# An antibody Fv against GlmS, edit by edit

Our target was glutamine--fructose-6-phosphate aminotransferase (GlmS) from Sulfurisphaera tokodaii, possibly just one domain of it.

The target sequence: VIEEIKNAERVIVIGAGTSYHAGLYFSIELNRLGINSLPVIASEYYNVRSKKGDLVFAISQSGETIDVLQGIRMMRNSGAKIISLTNVIESAIARESDYKIYMRAGPEIGVAATKTFTTQLASILFILSVLKKENLKKMEK

The starting antibody Fv: VH: EVQLVQSGAEVKKPGATVKISCKVSGGTFSSYTIHWVQQAPGKGLEWMGRINPSGGSTYYNQKFKDKATITADKSTDTAYMELSSLRSEDTAVYFCARGTYSGWSAPDYFDYWGQGTLVTVSS VL: DIQMTQSPSSVSASVGDRVTITCKASQGIDSYVAWYQQKPGKAPKLLIYAADSLQSGVPSRFSGSGSGTDFTLTISSLQPEDFATYYCQQYDSYTFGGGTKVEIK

A model of the two together, with the target as the first chain:
Amino acid sequence: VIEEIKNAERVIVIGAGTSYHAGLYFSIELNRLGINSLPVIASEYYNVRSKKGDLVFAISQSGETIDVLQGIRMMRNSGAKIISLTNVIESAIARESDYKIYMRAGPEIGVAATKTFTTQLASILFILSVLKKENLKKMEK
Amino acid sequence: EVQLVQSGAEVKKPGATVKISCKVSGGTFSSYTIHWVQQAPGKGLEWMGRINPSGGSTYYNQKFKDKATITADKSTDTAYMELSSLRSEDTAVYFCARGTYSGWSAPDYFDYWGQGTLVTVSS
Amino acid sequence: DIQMTQSPSSVSASVGDRVTITCKASQGIDSYVAWYQQKPGKAPKLLIYAADSLQSGVPSRFSGSGSGTDFTLTISSLQPEDFATYYCQQYDSYTFGGGTKVEIK
Repeated sequence: VIEEIKNAERVIVIGAGTSYHAGLYFSIELNRLGINSLPVIASEYYNVRSKKGDLVFAISQSGETIDVLQGIRMMRNSGAKIISLTNVIESAIARESDYKIYMRAGPEIGVAATKTFTTQLASILFILSVLKKENLKKMEK
Repeated sequence: EVQLVQSGAEVKKPGATVKISCKVSGGTFSSYTIHWVQQAPGKGLEWMGRINPSGGSTYYNQKFKDKATITADKSTDTAYMELSSLRSEDTAVYFCARGTYSGWSAPDYFDYWGQGTLVTVSS
Repeated sequence: DIQMTQSPSSVSASVGDRVTITCKASQGIDSYVAWYQQKPGKAPKLLIYAADSLQSGVPSRFSGSGSGTDFTLTISSLQPEDFATYYCQQYDSYTFGGGTKVEIK
């Protein structure tokens, strides 16, 4: 997954509702790291023309968000690769993705909606931490 | 397991109307656009138009916009194409085909096809 | 309208031969190209999408290449079941090439 992000010509981050906001944060941080990124509101997926070399990062807790599913289907038609961030093994979005990241919630207590956003952010922060570590290795050369 | 099954062959006189059906099974009907493609005898394929079954919105090849009317019935998972004012040059096999998502924007290709419906127009 | 000029119109070949079919788009279409195989009396079958992506269940002897305006379908070692007509399609606005009939020598 990290290798795919580093090699992508552009990382398109698609999500609905709170997942969009988690994706927006991820996209901003990717751009700060020098990785070209575009955040997309899932219901507006049709405004984006994907291309071969794009990597689509699809955020959906359930893996069944219809606008996200339709968006990744359209974007795959360009040859873009799909990474899913979901909490449901064998969900529709996960099954239709080339690479799958499953969210692991912390303690199993708390309100589902709040826990969903926190879990998404935790997964994103972990990915960012690995990318930052790789960037520091390049500088030491 | 996705199948598209079309209505049978038709023989019509010039000026008549024909309505071809395309029943979709083995998938979620409203999640995928349905397209129609003409193949005249001994000729290639020509895209005619599409429908988004969810809202019923259509988009036509300009060549066929005054010839073809595409509709869908979500209650029966069936798309239809009506050809009006038939002429001998409308003699062809007509295919329905399924896109990969439900939307009005290209790009899309067709992963499943119906068996085709021969329409013969002769006086 | 985007025209797709497909060549050759026919190919006479033997089992085991390498067959190359080309399509040229009248304007840039990125990688929005599909390739279909059609046997007589049958519906087309999807082989390739996104110019070079192999559809599930399609033998690996089929490959696609190209971007922009020039696209190629290659059959690396022709098999008896590969004798058919092949069509390219641009799916930015849905135009098919004229077809290439692959025949036994």

Numbering ran sequentially along each chain, without an antibody scheme. The target site combined helical residues Y45, Y46, Q70, R73, M74, R76, N77 and S78 with loop residues R49, S50, K52 and G79.

Each step edited the best design so far, which we'll call the reference. Every structure and every effect on binding came from computation, not from experiment.

## Step 1

We began with two heavy-chain edits, T to A at position 33 and G to S at position 103, which together were predicted to be neutral. Neither residue at 33 made a lasting target contact, and serine, like glycine, only grazed target Y45. The starting design remained the reference.

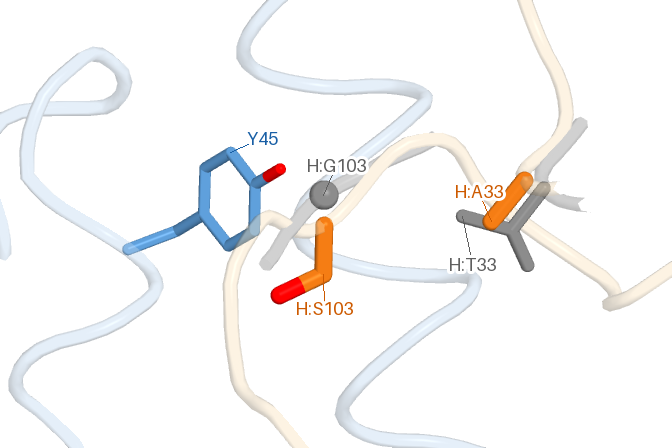
Heavy-chain G to S at 103 and T to A at 33 with target Y45, old side chains in gray, new in orange and target residues in blue. In every panel, a dashed line is a polar contact in that particular model; only those that persist from model to model count as bonds in the text.

## Step 2

Heavy-chain T to A at position 33 came next with heavy-chain S to T at position 105, and predicted binding was stronger. Serine had brushed target Y46, whereas neither new residue engaged the target steadily. Nearby, heavy-chain P107 gained packing against target M74, while heavy-chain D108 lost its hydrogen bond to target N77. Perhaps CDR-H3 had settled differently against the helix. Both edits entered the reference.

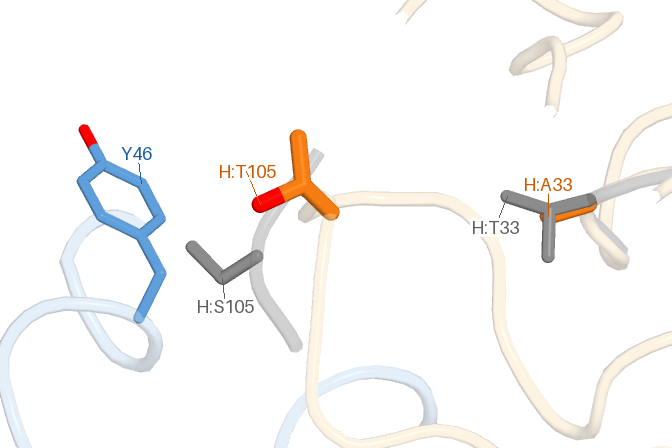
Heavy-chain S to T at 105 and T to A at 33, with target Y46.

## Step 3

Heavy-chain T to S at position 105, with light-chain Y to W at position 94, was predicted to be deleterious. Serine again brushed target Y46, and neither aromatic residue at 94 held a contact. The packing of heavy-chain P107 on target M74 vanished, suggesting that position 105 influenced its neighbours. Neither edit was kept.

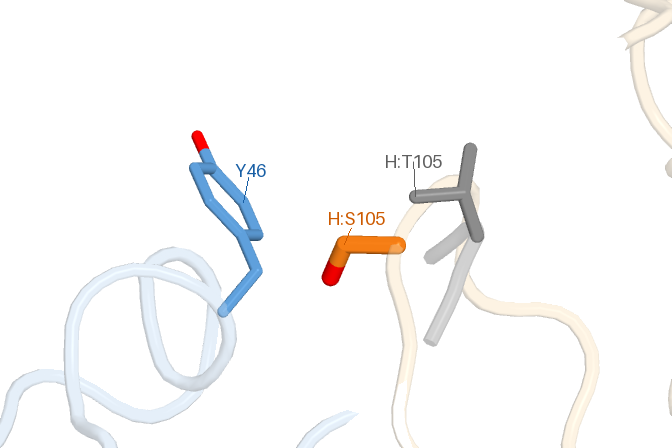
Heavy-chain T to S at 105, with target Y46.

## Step 4

With heavy-chain S to T at position 102 alone, predicted binding was weaker. Threonine kept the backbone hydrogen bond to target Q70 and added hydrogen bonds to target Y45 and Q70, so the contacts did not explain the loss. Serine stayed.

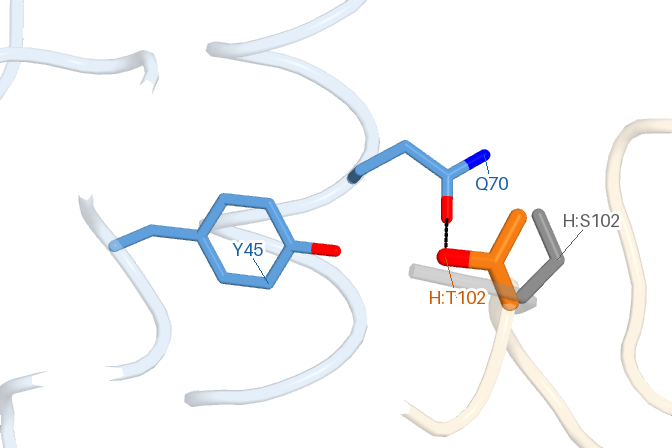
Heavy-chain S to T at 102, with target Y45 and Q70.

## Step 5

Heavy-chain A to Y at position 106 and light-chain A to E at position 50 were predicted to be strongly deleterious together. The first alanine had lightly touched target M74, and the second had made a backbone hydrogen bond to target K52. Afterwards, the antibody could not be placed reliably. One or both larger side chains may have lacked room, and we kept the alanines.

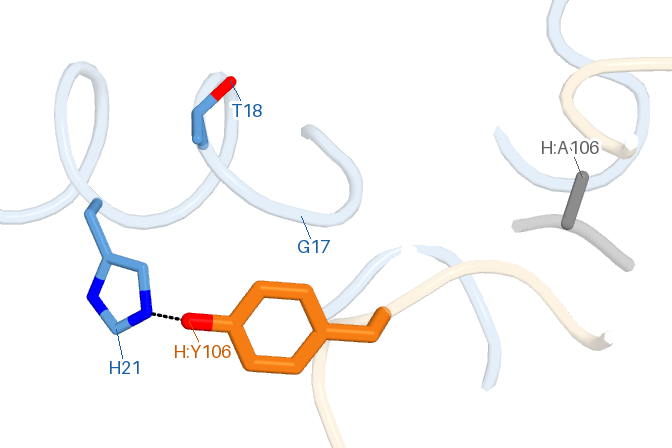
Heavy-chain A to Y at 106, with the old binder overlaid on the new pose and target G17, T18 and H21 drawn.

## Step 6

Two heavy-chain edits, S to N at position 31 and W to Y at position 104, left predicted binding about the same. Position 31 kept its backbone hydrogen bond to target Q70, and either ring at 104 lay against target Y46. Heavy-chain Y101 lost its packing on target R73, and heavy-chain S102 its backbone bond to target Q70, at no evident net cost. The reference stood.

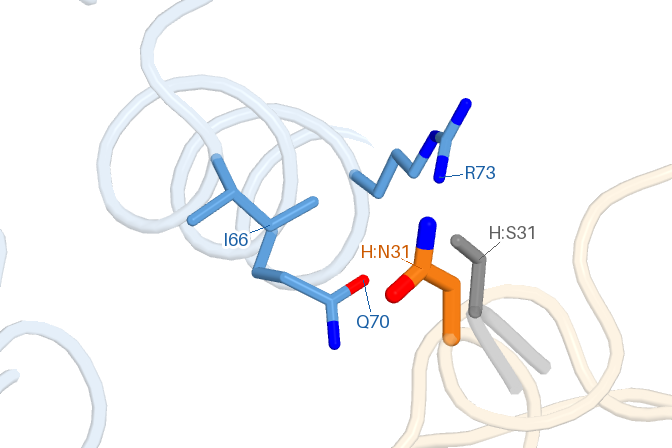
Heavy-chain S to N at 31, with target I66, Q70 and R73.

## Step 7

Pairing heavy-chain Y to S at position 59 with heavy-chain W to Y at position 104 was predicted to be slightly beneficial. Position 59 had no stable target contact before or after, and tyrosine preserved the aromatic packing on target Y46. The contacts offered no clear reason for the small gain. Both edits were carried forward.

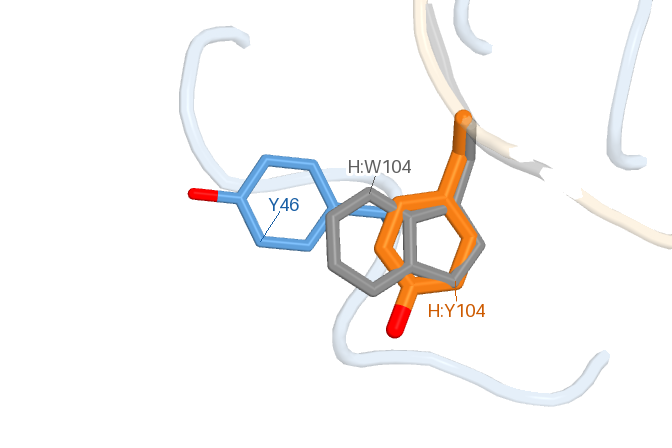
Heavy-chain W to Y at 104, with target Y46.

## Step 8

For heavy-chain T to P at position 105 with light-chain S to D at position 53, the prediction was neutral. Proline, like threonine, made no lasting contact. Aspartate turned a glancing touch on target K52 into a salt bridge, light-chain S31 packed against that lysine, and heavy-chain D108 regained its bond to target N77. The cost of stripping water from charged groups may have offset these gains. We retained the reference.

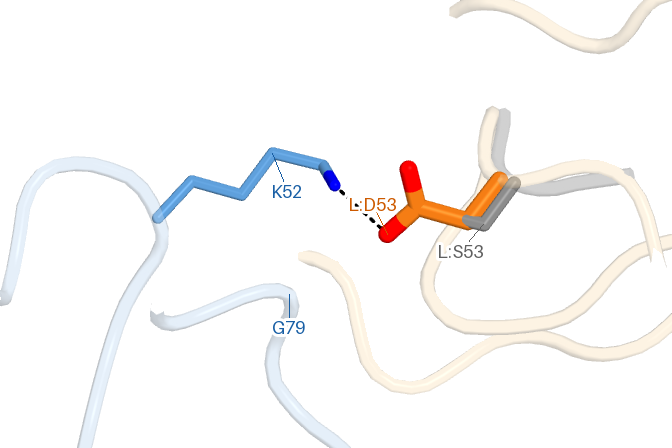
Light-chain S to D at 53, with target K52 and G79.

## Step 9

Heavy-chain S to Y at position 59 and light-chain A to G at position 50 made predicted binding slightly weaker. Position 59 still held no contact. Glycine kept the backbone bond to target K52 but, lacking alanine's methyl group, lost the packing on target S78. Heavy-chain S102 and G103 also lost hydrogen bonds to target Q70. New contacts from light-chain S31 and D52 apparently did not compensate, and both edits were dropped.

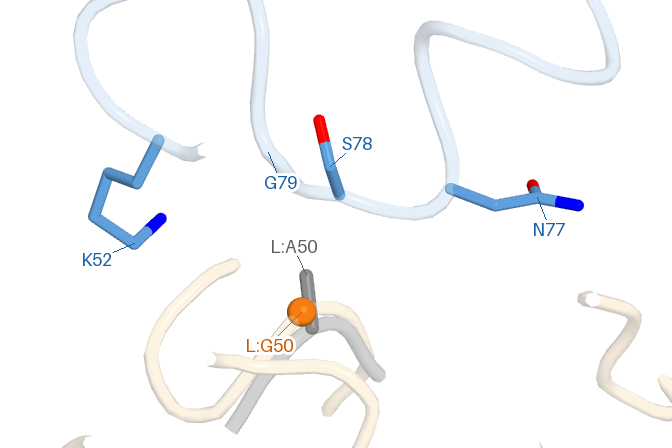
Light-chain A to G at 50, with target K52, N77, S78 and G79.

## Step 10

Light-chain S to W at position 53 was predicted to be neutral. Where serine had skimmed target K52, the large indole lay across target R76, G79, A80 and K81. However, packing was lost between heavy-chain Y101 and target R73, and between light-chain Y32 and target N77, possibly an even trade. The edit was not kept.

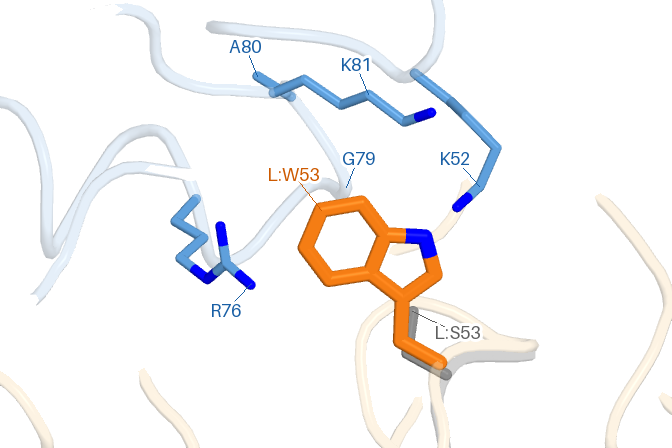
Light-chain S to W at 53, with target K52, R76, G79, A80 and K81.

## Step 11

Heavy-chain A to S at position 106 came with light-chain S to D at positions 53 and 93, and predicted binding hardly moved. The salt bridge from light-chain D53 to target K52 reappeared, position 106 lost its faint touch on target M74, and position 93 found no steady partner. Again, an added salt bridge came without a net gain, and the reference stayed.

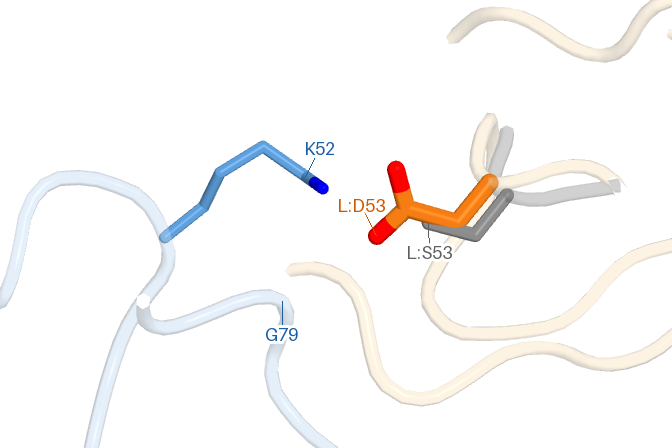
Light-chain S to D at 53, with target K52 and G79.

## Step 12

Here heavy-chain T to P at position 105 joined light-chain V to L at position 33 and light-chain S to D at positions 53 and 93. Predicted binding was slightly stronger, and this became the reference. As in step 8, light-chain D53 paired with target K52, and heavy-chain D108 bonded to target N77. The other edited positions had no persistent contacts, so light-chain L33 or D93 may have helped indirectly, though neither was tried alone.

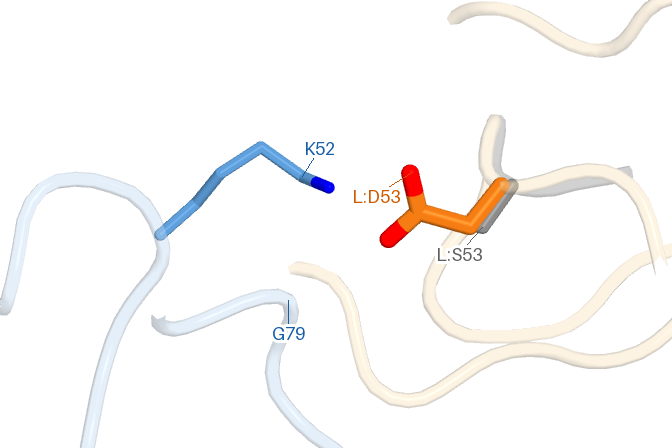
Light-chain S to D at 53, with target K52 and G79.

## Step 13

Heavy-chain P to T at position 105, light-chain L to V at position 33 and light-chain A to T at position 51 were together predicted to be deleterious. None of these positions engaged the target steadily, before or after. Light-chain S31 gained contacts with target K52 and S78, but heavy-chain D108 lost its bond to target N77, which may have contributed. We set these edits aside.

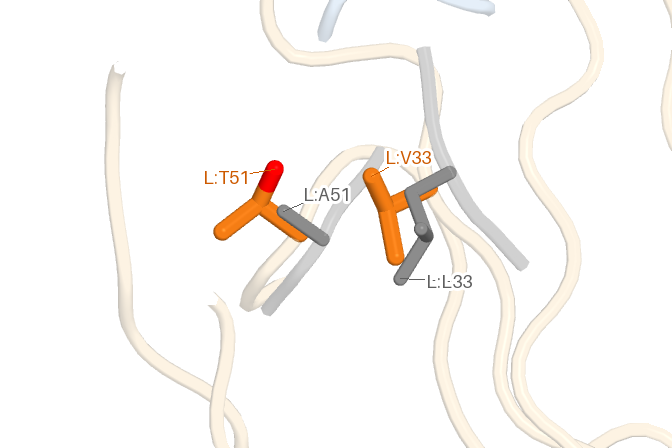
Light-chain A to T at 51 and L to V at 33, with no target residue near enough to draw.

## Step 14

When heavy-chain P to T at position 105 accompanied light-chain G to D at position 28 and light-chain A to N at position 34, predicted binding was weaker. These positions also lacked steady contacts. Light-chain S31 and Y32 gained hydrogen bonds, but target N77 lost both its bond from heavy-chain D108 and its packing with light-chain Y32. Proline's rigid ring may have helped position D108, although the starting design made that bond with serine at 105. The reference was unchanged.

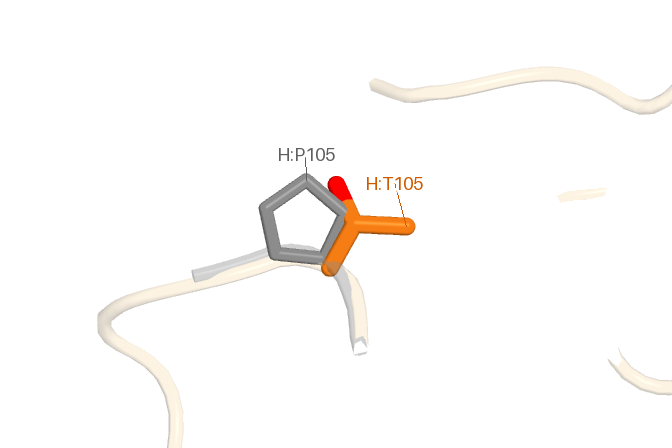
Heavy-chain P to T at 105, with no target residue near enough to draw.

## Step 15

Heavy-chain S to T at position 102, now on the updated reference, was predicted to be deleterious. Threonine retained the backbone bond to target Q70 but lost serine's side-chain bond. Heavy-chain Y101, G103 and Y104 lost contacts with target Y45, Q70 and Y46, respectively. Taken with step 4, this suggested that a branched side chain suited this stretch of loop poorly, whatever bonds it made. Serine stayed.

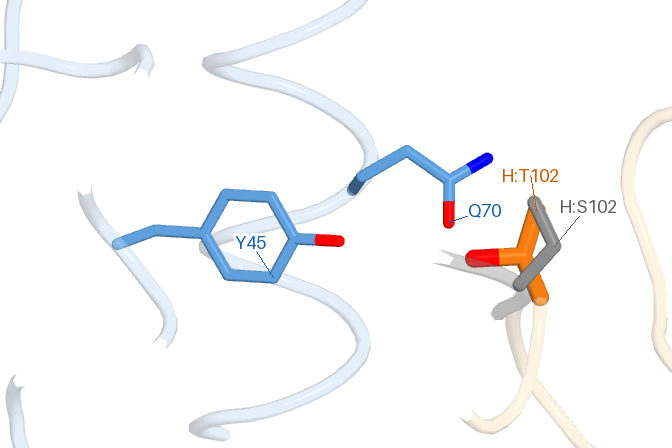
Heavy-chain S to T at 102, with target Y45 and Q70.

## What this target wanted

The best design overall came from step 12: VH: EVQLVQSGAEVKKPGATVKISCKVSGGTFSSYAIHWVQQAPGKGLEWMGRINPSGGSTSYNQKFKDKATITADKSTDTAYMELSSLRSEDTAVYFCARGTYSGYPAPDYFDYWGQGTLVTVSS VL: DIQMTQSPSSVSASVGDRVTITCKASQGIDSYLAWYQQKPGKAPKLLIYAADDLQSGVPSRFSGSGSGTDFTLTISSLQPEDFATYYCQQYDDYTFGGGTKVEIK

It carried heavy-chain A33, S59, Y104 and P105, and light-chain L33, D53 and D93. Its predicted binding was far stronger than the starting design's, and its interface was modelled with confidence.

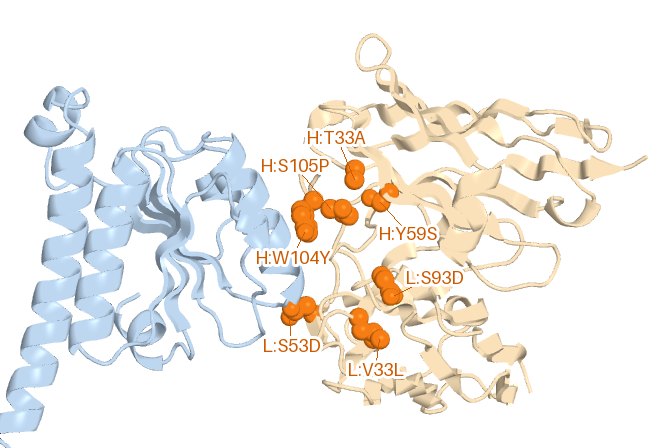
The whole final complex, with the target in pale blue, the binder in pale orange and side chains that differ from the start as orange spheres.

So what did the predictions favor? On the helices, they favored aromatic and nonpolar packing: heavy-chain Y101 on target Y45 and M74, a ring at heavy-chain 104 on target Y46, heavy-chain P107 on target M74, and heavy-chain Y32 on target R73. Small heavy-chain residues S31, S102 and G103 hydrogen-bonded to target Q70. Target N77 drew hydrogen bonds from heavy-chain T100, P107 and D108 and light-chain Y91, perhaps supported by proline at heavy-chain 105.

At the basic loop, the favored design offered acids: light-chain D30 and D92 for target R49, and light-chain D52 and D53 for target K52. Light-chain Y32 and the compact A50 packed against target S78.

The predictions argued against threonine at heavy-chain 102 and against enlarging heavy-chain 106 and light-chain 50 together. They also cautioned against trusting added contacts, since a new salt bridge or a broader packing surface did not reliably strengthen predicted binding.